# Side-chain preferences at a nanobody interface with MSS4

The surface that the nanobody covered on the guanine nucleotide exchange factor MSS4 centred on a strand, N74 to F77, whose backbone was available for hydrogen bonding. Beside it lay a helical segment bearing the hydrophobic M69 and F70. The surrounding loops presented the charged E73, K79, D91 and E93, and a separate patch lay around S27.

Target sequence: MEQDLVSADGKNSRAVLCQRCGCRVLSVGVATLAKRELLLPSMRKKSSLSESSSPDCELLAEHWLVHDMFTFENVGFTKDVGSIKYLVCADCEVGPIGWHSLEEKSNFYVALERVRHE

Starting nanobody: EVQLVESGGGLVQPGGSLRLSCAASGFTLSDYVMSWVRQAPGKGLEWIGRILIDGSTGYNPSLESLVTISRDNSKNTLYLQMNSLRAEDTATYYCARLDVYYRGDLLFVRLAVWGQGTTVTVSS

Here is the predicted structure of the unmutated complex.
Amino acid sequence: MEQDLVSADGKNSRAVLCQRCGCRVLSVGVATLAKRELLLPSMRKKSSLSESSSPDCELLAEHWLVHDMFTFENVGFTKDVGSIKYLVCADCEVGPIGWHSLEEKSNFYVALERVRHE
Amino acid sequence: EVQLVESGGGLVQPGGSLRLSCAASGFTLSDYVMSWVRQAPGKGLEWIGRILIDGSTGYNPSLESLVTISRDNSKNTLYLQMNSLRAEDTATYYCARLDVYYRGDLLFVRLAVWGQGTTVTVSS
């Protein structure tokens, strides 16, 4: 497991990459670890989510937090689902890998379990 | 119209220094996050660092002591200063702009505008 994911200054010590295609989502040193329970749909196609009001979702507790969308190197944002936009890989569109509330304009979260670290 | 052109590469001896330039045209460089990335022969891309719109920088920890990113907004030019160069720093060096755009209902953020690269060879 990635035990040394956070540097002495509280930032990500490794690049954050898409698990499927390996594209870089976040550079080293740009995000802080946030321990916050957020509910994200399972990493399935969007159509799987539409047939259930409580589909396969996961409560994920650890996220890379950045404070503006320009910090991302390769990410897509879904259309609004209520007050939430989910984040996906810009290259292969796999996801959701992250979570953004329109009520928290400066907070963007990427789930540690949904990405790879190098 | 939008273009990035790297320059300043060449042959340098180990221990030497070199400053690379990235001239931007067709857009205002200071309105975007800009990154430097390199690729050694036969290897994958390696991120060097980036400069944010507000001018703050972040670097690959393995390179942080050897490199400095800066920009000159009056010349619309990004720089990479490299010091104490080693043979393993031999690579093609690229600058890249972070783009934000829509594709369908999705908003994308990616490093989409790249220069052609400038080659640095560190050899005695």

In the starting design, CDR3 paired with the target strand, all three CDRs touched target F70, and the framework met the patch around S27. Residues are numbered sequentially along each chain, not by an antibody scheme. Each candidate was compared with its parent, the best design up to that point. All structures and effects on binding described here came from computation, and none was measured experimentally.

## CDR3 along the target strand

The L107A candidate was predicted to bind about as well as the starting design. Alanine gave up the leucine's packing against target M69 and F77 but kept the main-chain hydrogen bond to F77, while binder R110 gained a hydrogen bond to target N74. The backbone pairing may therefore have mattered more than the side chain. The mutation was not retained.

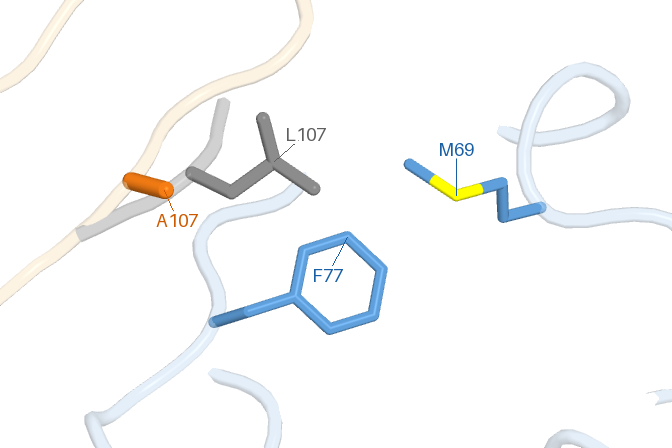
L107A beside target M69 and F77, with the old side chain in gray, the new one in orange and target residues in blue. Each close-up shows one of several predicted models, with close polar atoms joined by dashes; the discussion ignores those that don't recur across predictions.

V109K also left predicted binding essentially unchanged, and valine was kept. Valine had rested against target F72 and V75; the longer lysine reached M69 and F70 as well and hydrogen-bonded to the F72 backbone. However, main-chain pairing with target N74 disappeared, and binder L111 lost its hold on target E73. These losses may have offset the gains, which included new framework contacts with target R24 and S27.

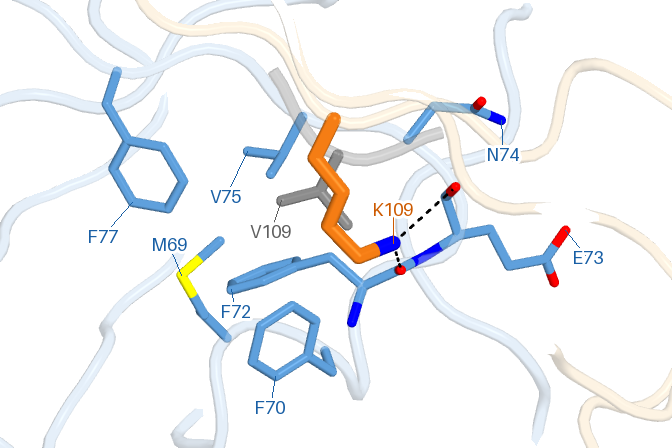
V109K among target M69, F70, F72, E73, N74, V75 and F77.

## CDR2 and CDR1

With R50G, the nanobody was predicted to bind worse, and the parent stood. This CDR2 arginine had only grazed target S27, G29 and V30. The glycine variant could not be placed reliably on the target, so its contacts offered no explanation. Glycine leaves a gap and loosens the backbone, but any such effect here remained conjecture.

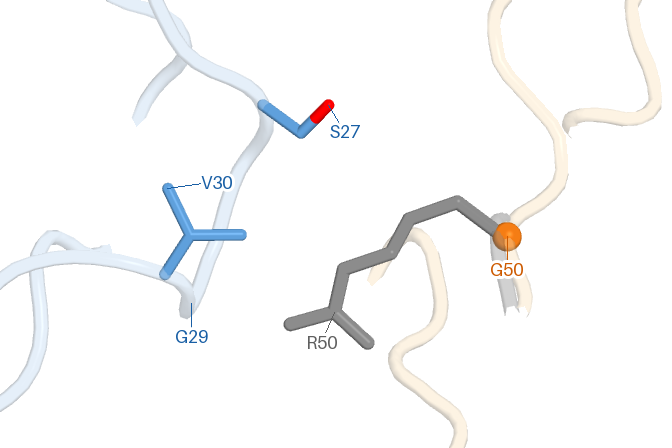
R50G, with the variant superimposed on the parent's pose near target S27, G29 and V30.

The CDR1 mutation L29F was predicted to bind better, and this candidate became the parent. Neither leucine nor phenylalanine made persistent contact with the target. The gains appeared elsewhere: binder W47 formed a backbone hydrogen bond to target S27, while binder N60 and P61 settled against target V30 and K11, respectively. The larger aromatic residue may have acted indirectly, altering the nanobody's internal packing and thus how it sat on the target.

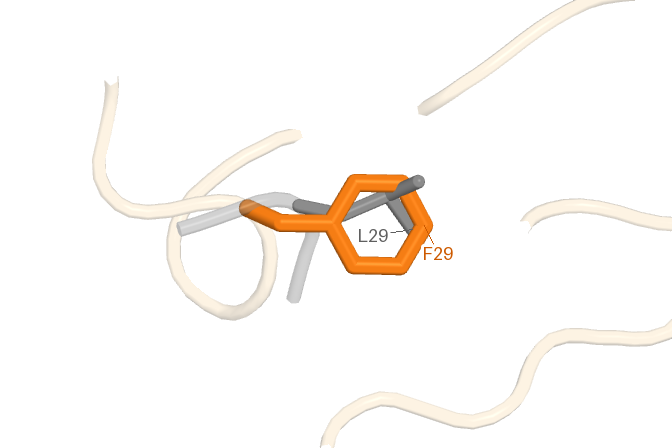
L29F, with the earlier binder superimposed on the new pose and no target residue near enough to be drawn.

## CDR3 across the strand and its neighbouring loops

Introducing F108I gave a candidate predicted to bind better, and it was carried forward alongside L29F. Phenylalanine had lain against target G76, A90 and E93, whereas isoleucine touched only A90. Nearby, binder L106 gained contact with target V88, and binder R110 ceased to pack against A90. A compact, β-branched residue suits an extended backbone and may have let the loop fit more comfortably despite covering less surface itself.

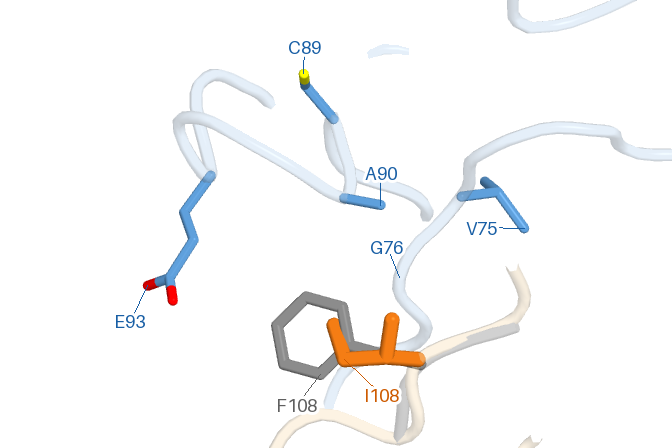
F108I near target V75, G76, C89, A90 and E93.

D105S made no appreciable difference to predicted binding and was not adopted. Aspartate had both touched target K79 and formed a salt bridge with it; serine preserved the contact without the charge pair. That bridge apparently contributed little overall, as often happens when charged groups can be satisfied equally well by water.

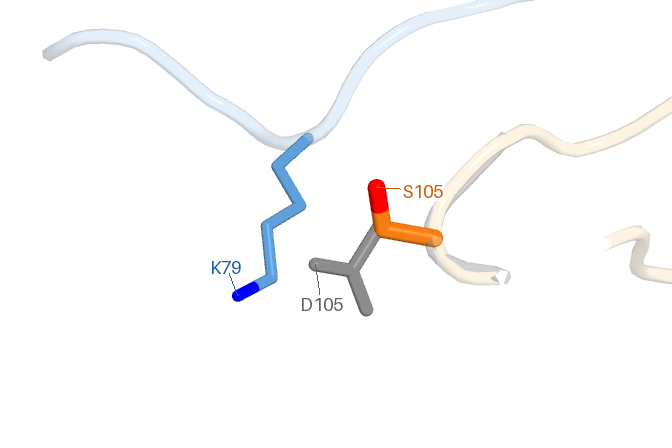
D105S next to target K79.

The prediction for R110N was likewise level with the parent, so arginine remained. Its salt bridge to target D91 was exchanged for packing between the shorter, neutral asparagine and target N74. Either the new contact compensated or the bridge was worth little, and this candidate could not distinguish between those readings.

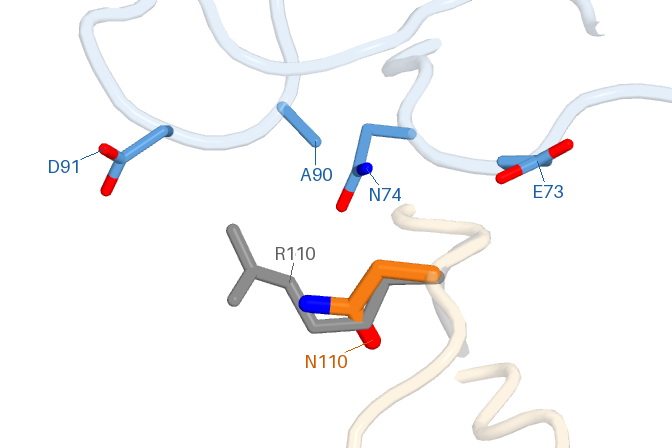
R110N with target E73, N74, A90 and D91.

L107V was predicted to bind neither better nor worse, and was set aside. In this parent, the leucine's only steady interaction was the main-chain hydrogen bond to target F77, which valine reproduced. As with alanine, shortening the side chain seemed harmless while the backbone stayed paired.

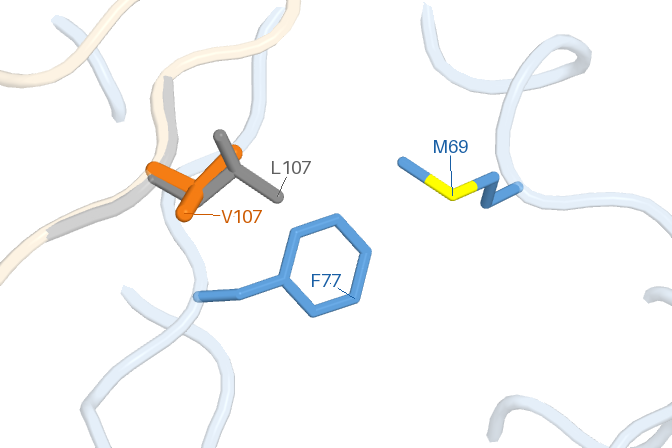
L107V beside target M69 and F77.

The L111M candidate was predicted to bind better and became the parent, now carrying L29F/F108I/L111M. Both leucine and methionine lay against target E73 and shared a main-chain hydrogen bond with it, so the contacts did not explain the gain. The flexible, unbranched methionine may simply have conformed better to the same surface.

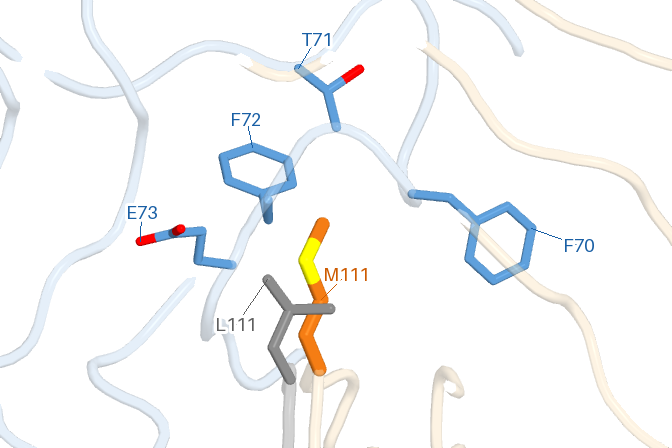
L111M alongside target F70, T71, F72 and E73.

## Around the target helix and the acidic loop

V109R was predicted to bind far worse than this parent. Valine here leaned on target F77; arginine touched M69 and F70 instead, while preserving the main-chain bond to V75. The adjacent binder residue, R110, lost its hydrogen bond to the backbone of target A90. A bulky guanidinium group may have been hard to accommodate among hydrophobic residues. Charge alone seemed an insufficient explanation, since lysine had been tolerated, albeit in an earlier parent.

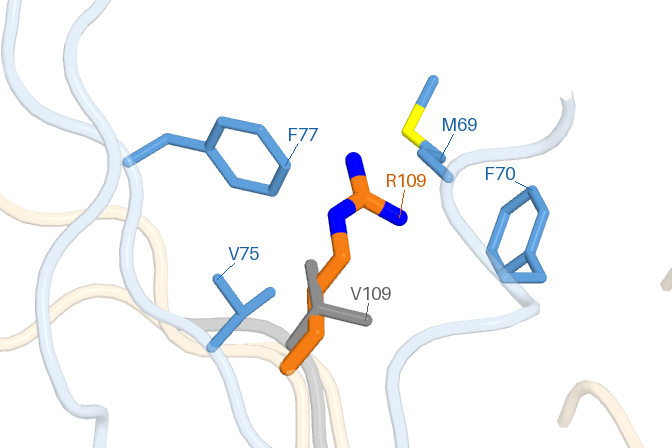
V109R among target M69, F70, V75 and F77.

Predicted binding also worsened with R103W, which was discarded. Arginine had packed against target E93, formed a salt bridge with it and hydrogen-bonded to the backbone of A90. Tryptophan merely brushed E93. Elsewhere, binder V109 gained contact with target V75, and binder R110 lost contact with target N74. The neutral, rigid indole was probably a poor substitute for a long, positively charged hydrogen-bond donor at this acidic loop.

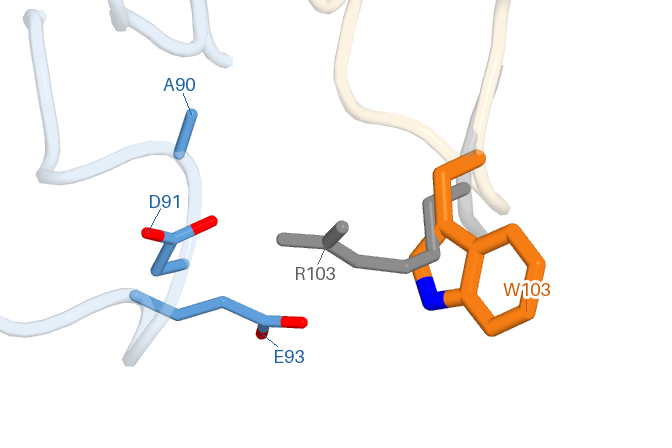
R103W facing target A90, D91 and E93.

The R50F candidate was predicted to bind worse. In the current parent, unlike the starting design, binder R50 formed a salt bridge with target D68 and rested on F70. Phenylalanine touched both residues but could not complement the negative charge, which suggested that packing alone did not replace the ionic interaction.

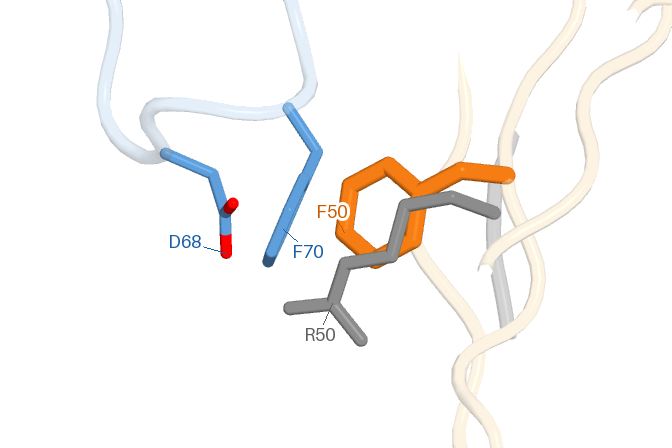
R50F beside target D68 and F70.

For V109Y, the prediction was again worse binding, and the parent was unchanged. Tyrosine kept the main-chain bond to target V75 and the contact with F77, and extended to M69 and F70. Meanwhile, binder R110 lost both its packing against target N74 and its hydrogen bond to the A90 backbone, although binder W47 gained a backbone hydrogen bond to target S27. As with V109R, a large residue here may have displaced its neighbour at a cost exceeding the value of the added contacts.

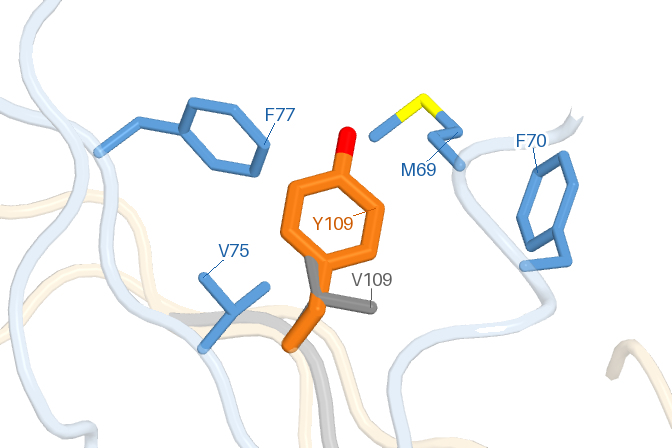
V109Y among target M69, F70, V75 and F77.

L107Q was predicted to bind much like the parent and was not taken further. Glutamine maintained the main-chain hydrogen bond to target F77, and binder R110 gained a hydrogen bond to target N74. Small, branched and polar replacements had now behaved alike, supporting the view that position 107 contributed mainly through its backbone.

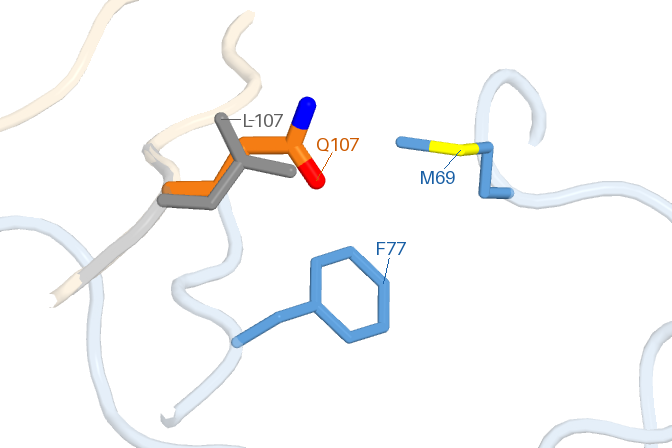
L107Q beside target M69 and F77.

R50Y yielded a candidate predicted to bind worse. Tyrosine lay against target D68 and F70 and, unlike phenylalanine, hydrogen-bonded to D68. A neutral donor was apparently not enough to make up for the arginine's salt bridge.

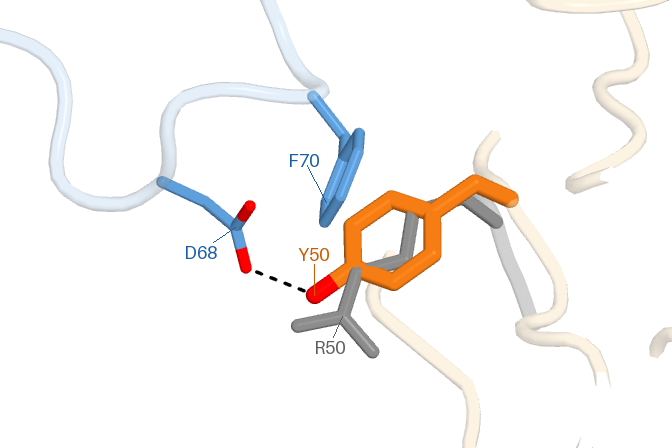
R50Y beside target D68 and F70.

With R50W, predicted binding was far worse. Tryptophan also replaced the salt bridge with a hydrogen bond to target D68 and touched D68 and F70, while binder R110 lost contact with target N74. Its own contacts resembled those of tyrosine and did not account for the larger penalty, although the bulk of the indole may have compounded the loss of charge.

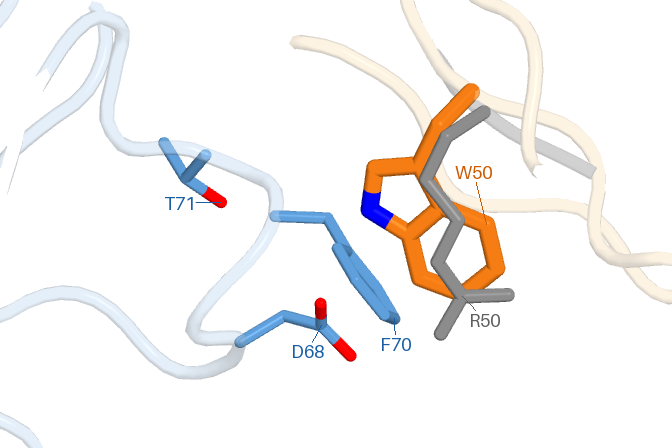
R50W near target D68, F70 and T71.

The R50N candidate was predicted to bind worse as well, leaving arginine in place. Asparagine hydrogen-bonded to target D68 and still touched F70, but formed no salt bridge. Because a small polar residue also fell short, crowding could not readily explain the whole series. Loss of the long, positively charged side chain was the feature common to every replacement at this position.

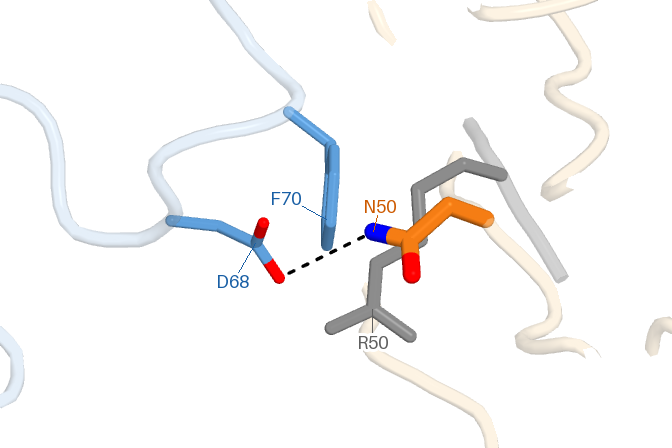
R50N beside target D68 and F70.

## The interface as a whole

The best design overall was L29F/F108I/L111M, which was predicted to bind far better than the starting nanobody and whose interface was modelled with confidence.

Final nanobody: EVQLVESGGGLVQPGGSLRLSCAASGFTFSDYVMSWVRQAPGKGLEWIGRILIDGSTGYNPSLESLVTISRDNSKNTLYLQMNSLRAEDTATYYCARLDVYYRGDLLIVRMAVWGQGTTVTVSS

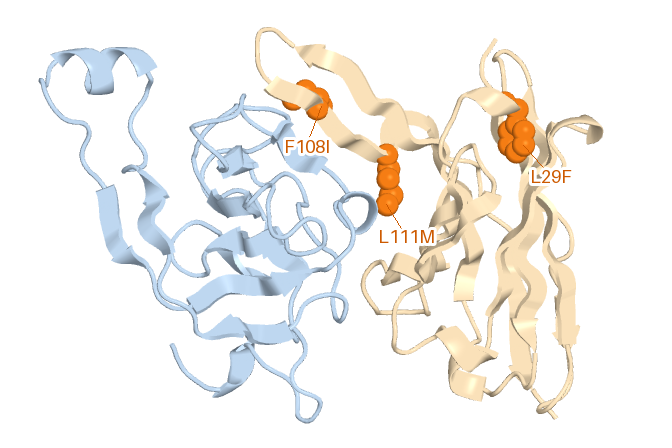
The final complex, with MSS4 in pale blue, the nanobody in pale orange and the side chains changed by L29F/F108I/L111M as orange spheres.

Taken together, the predictions favoured a binder that paired its CDR3 backbone with the target, through positions 107, 109 and 111 opposite target F77, V75 and E73. Along this segment they preferred isoleucine to phenylalanine at 108 and methionine to leucine at 111, with a compact valine sufficient at 109. Hydrophobic packing accompanied the pairing: binder V33, L52 and L98 gathered around target F70, and binder L106 met target T78 and V88, although these positions were not varied. Away from the contact surface, phenylalanine was preferred to leucine at binder position 29.

The charge pairs appeared unequal in value. The predictions favoured arginine at binder positions 50 and 103, facing target D68 and E93, but tolerated the neutral replacements tried at 105 and 110 and varied side chains at 107. They argued against placing arginine or tyrosine at 109, exchanging R103 for tryptophan, or replacing R50 with a neutral residue, even one that could still hydrogen-bond to target D68.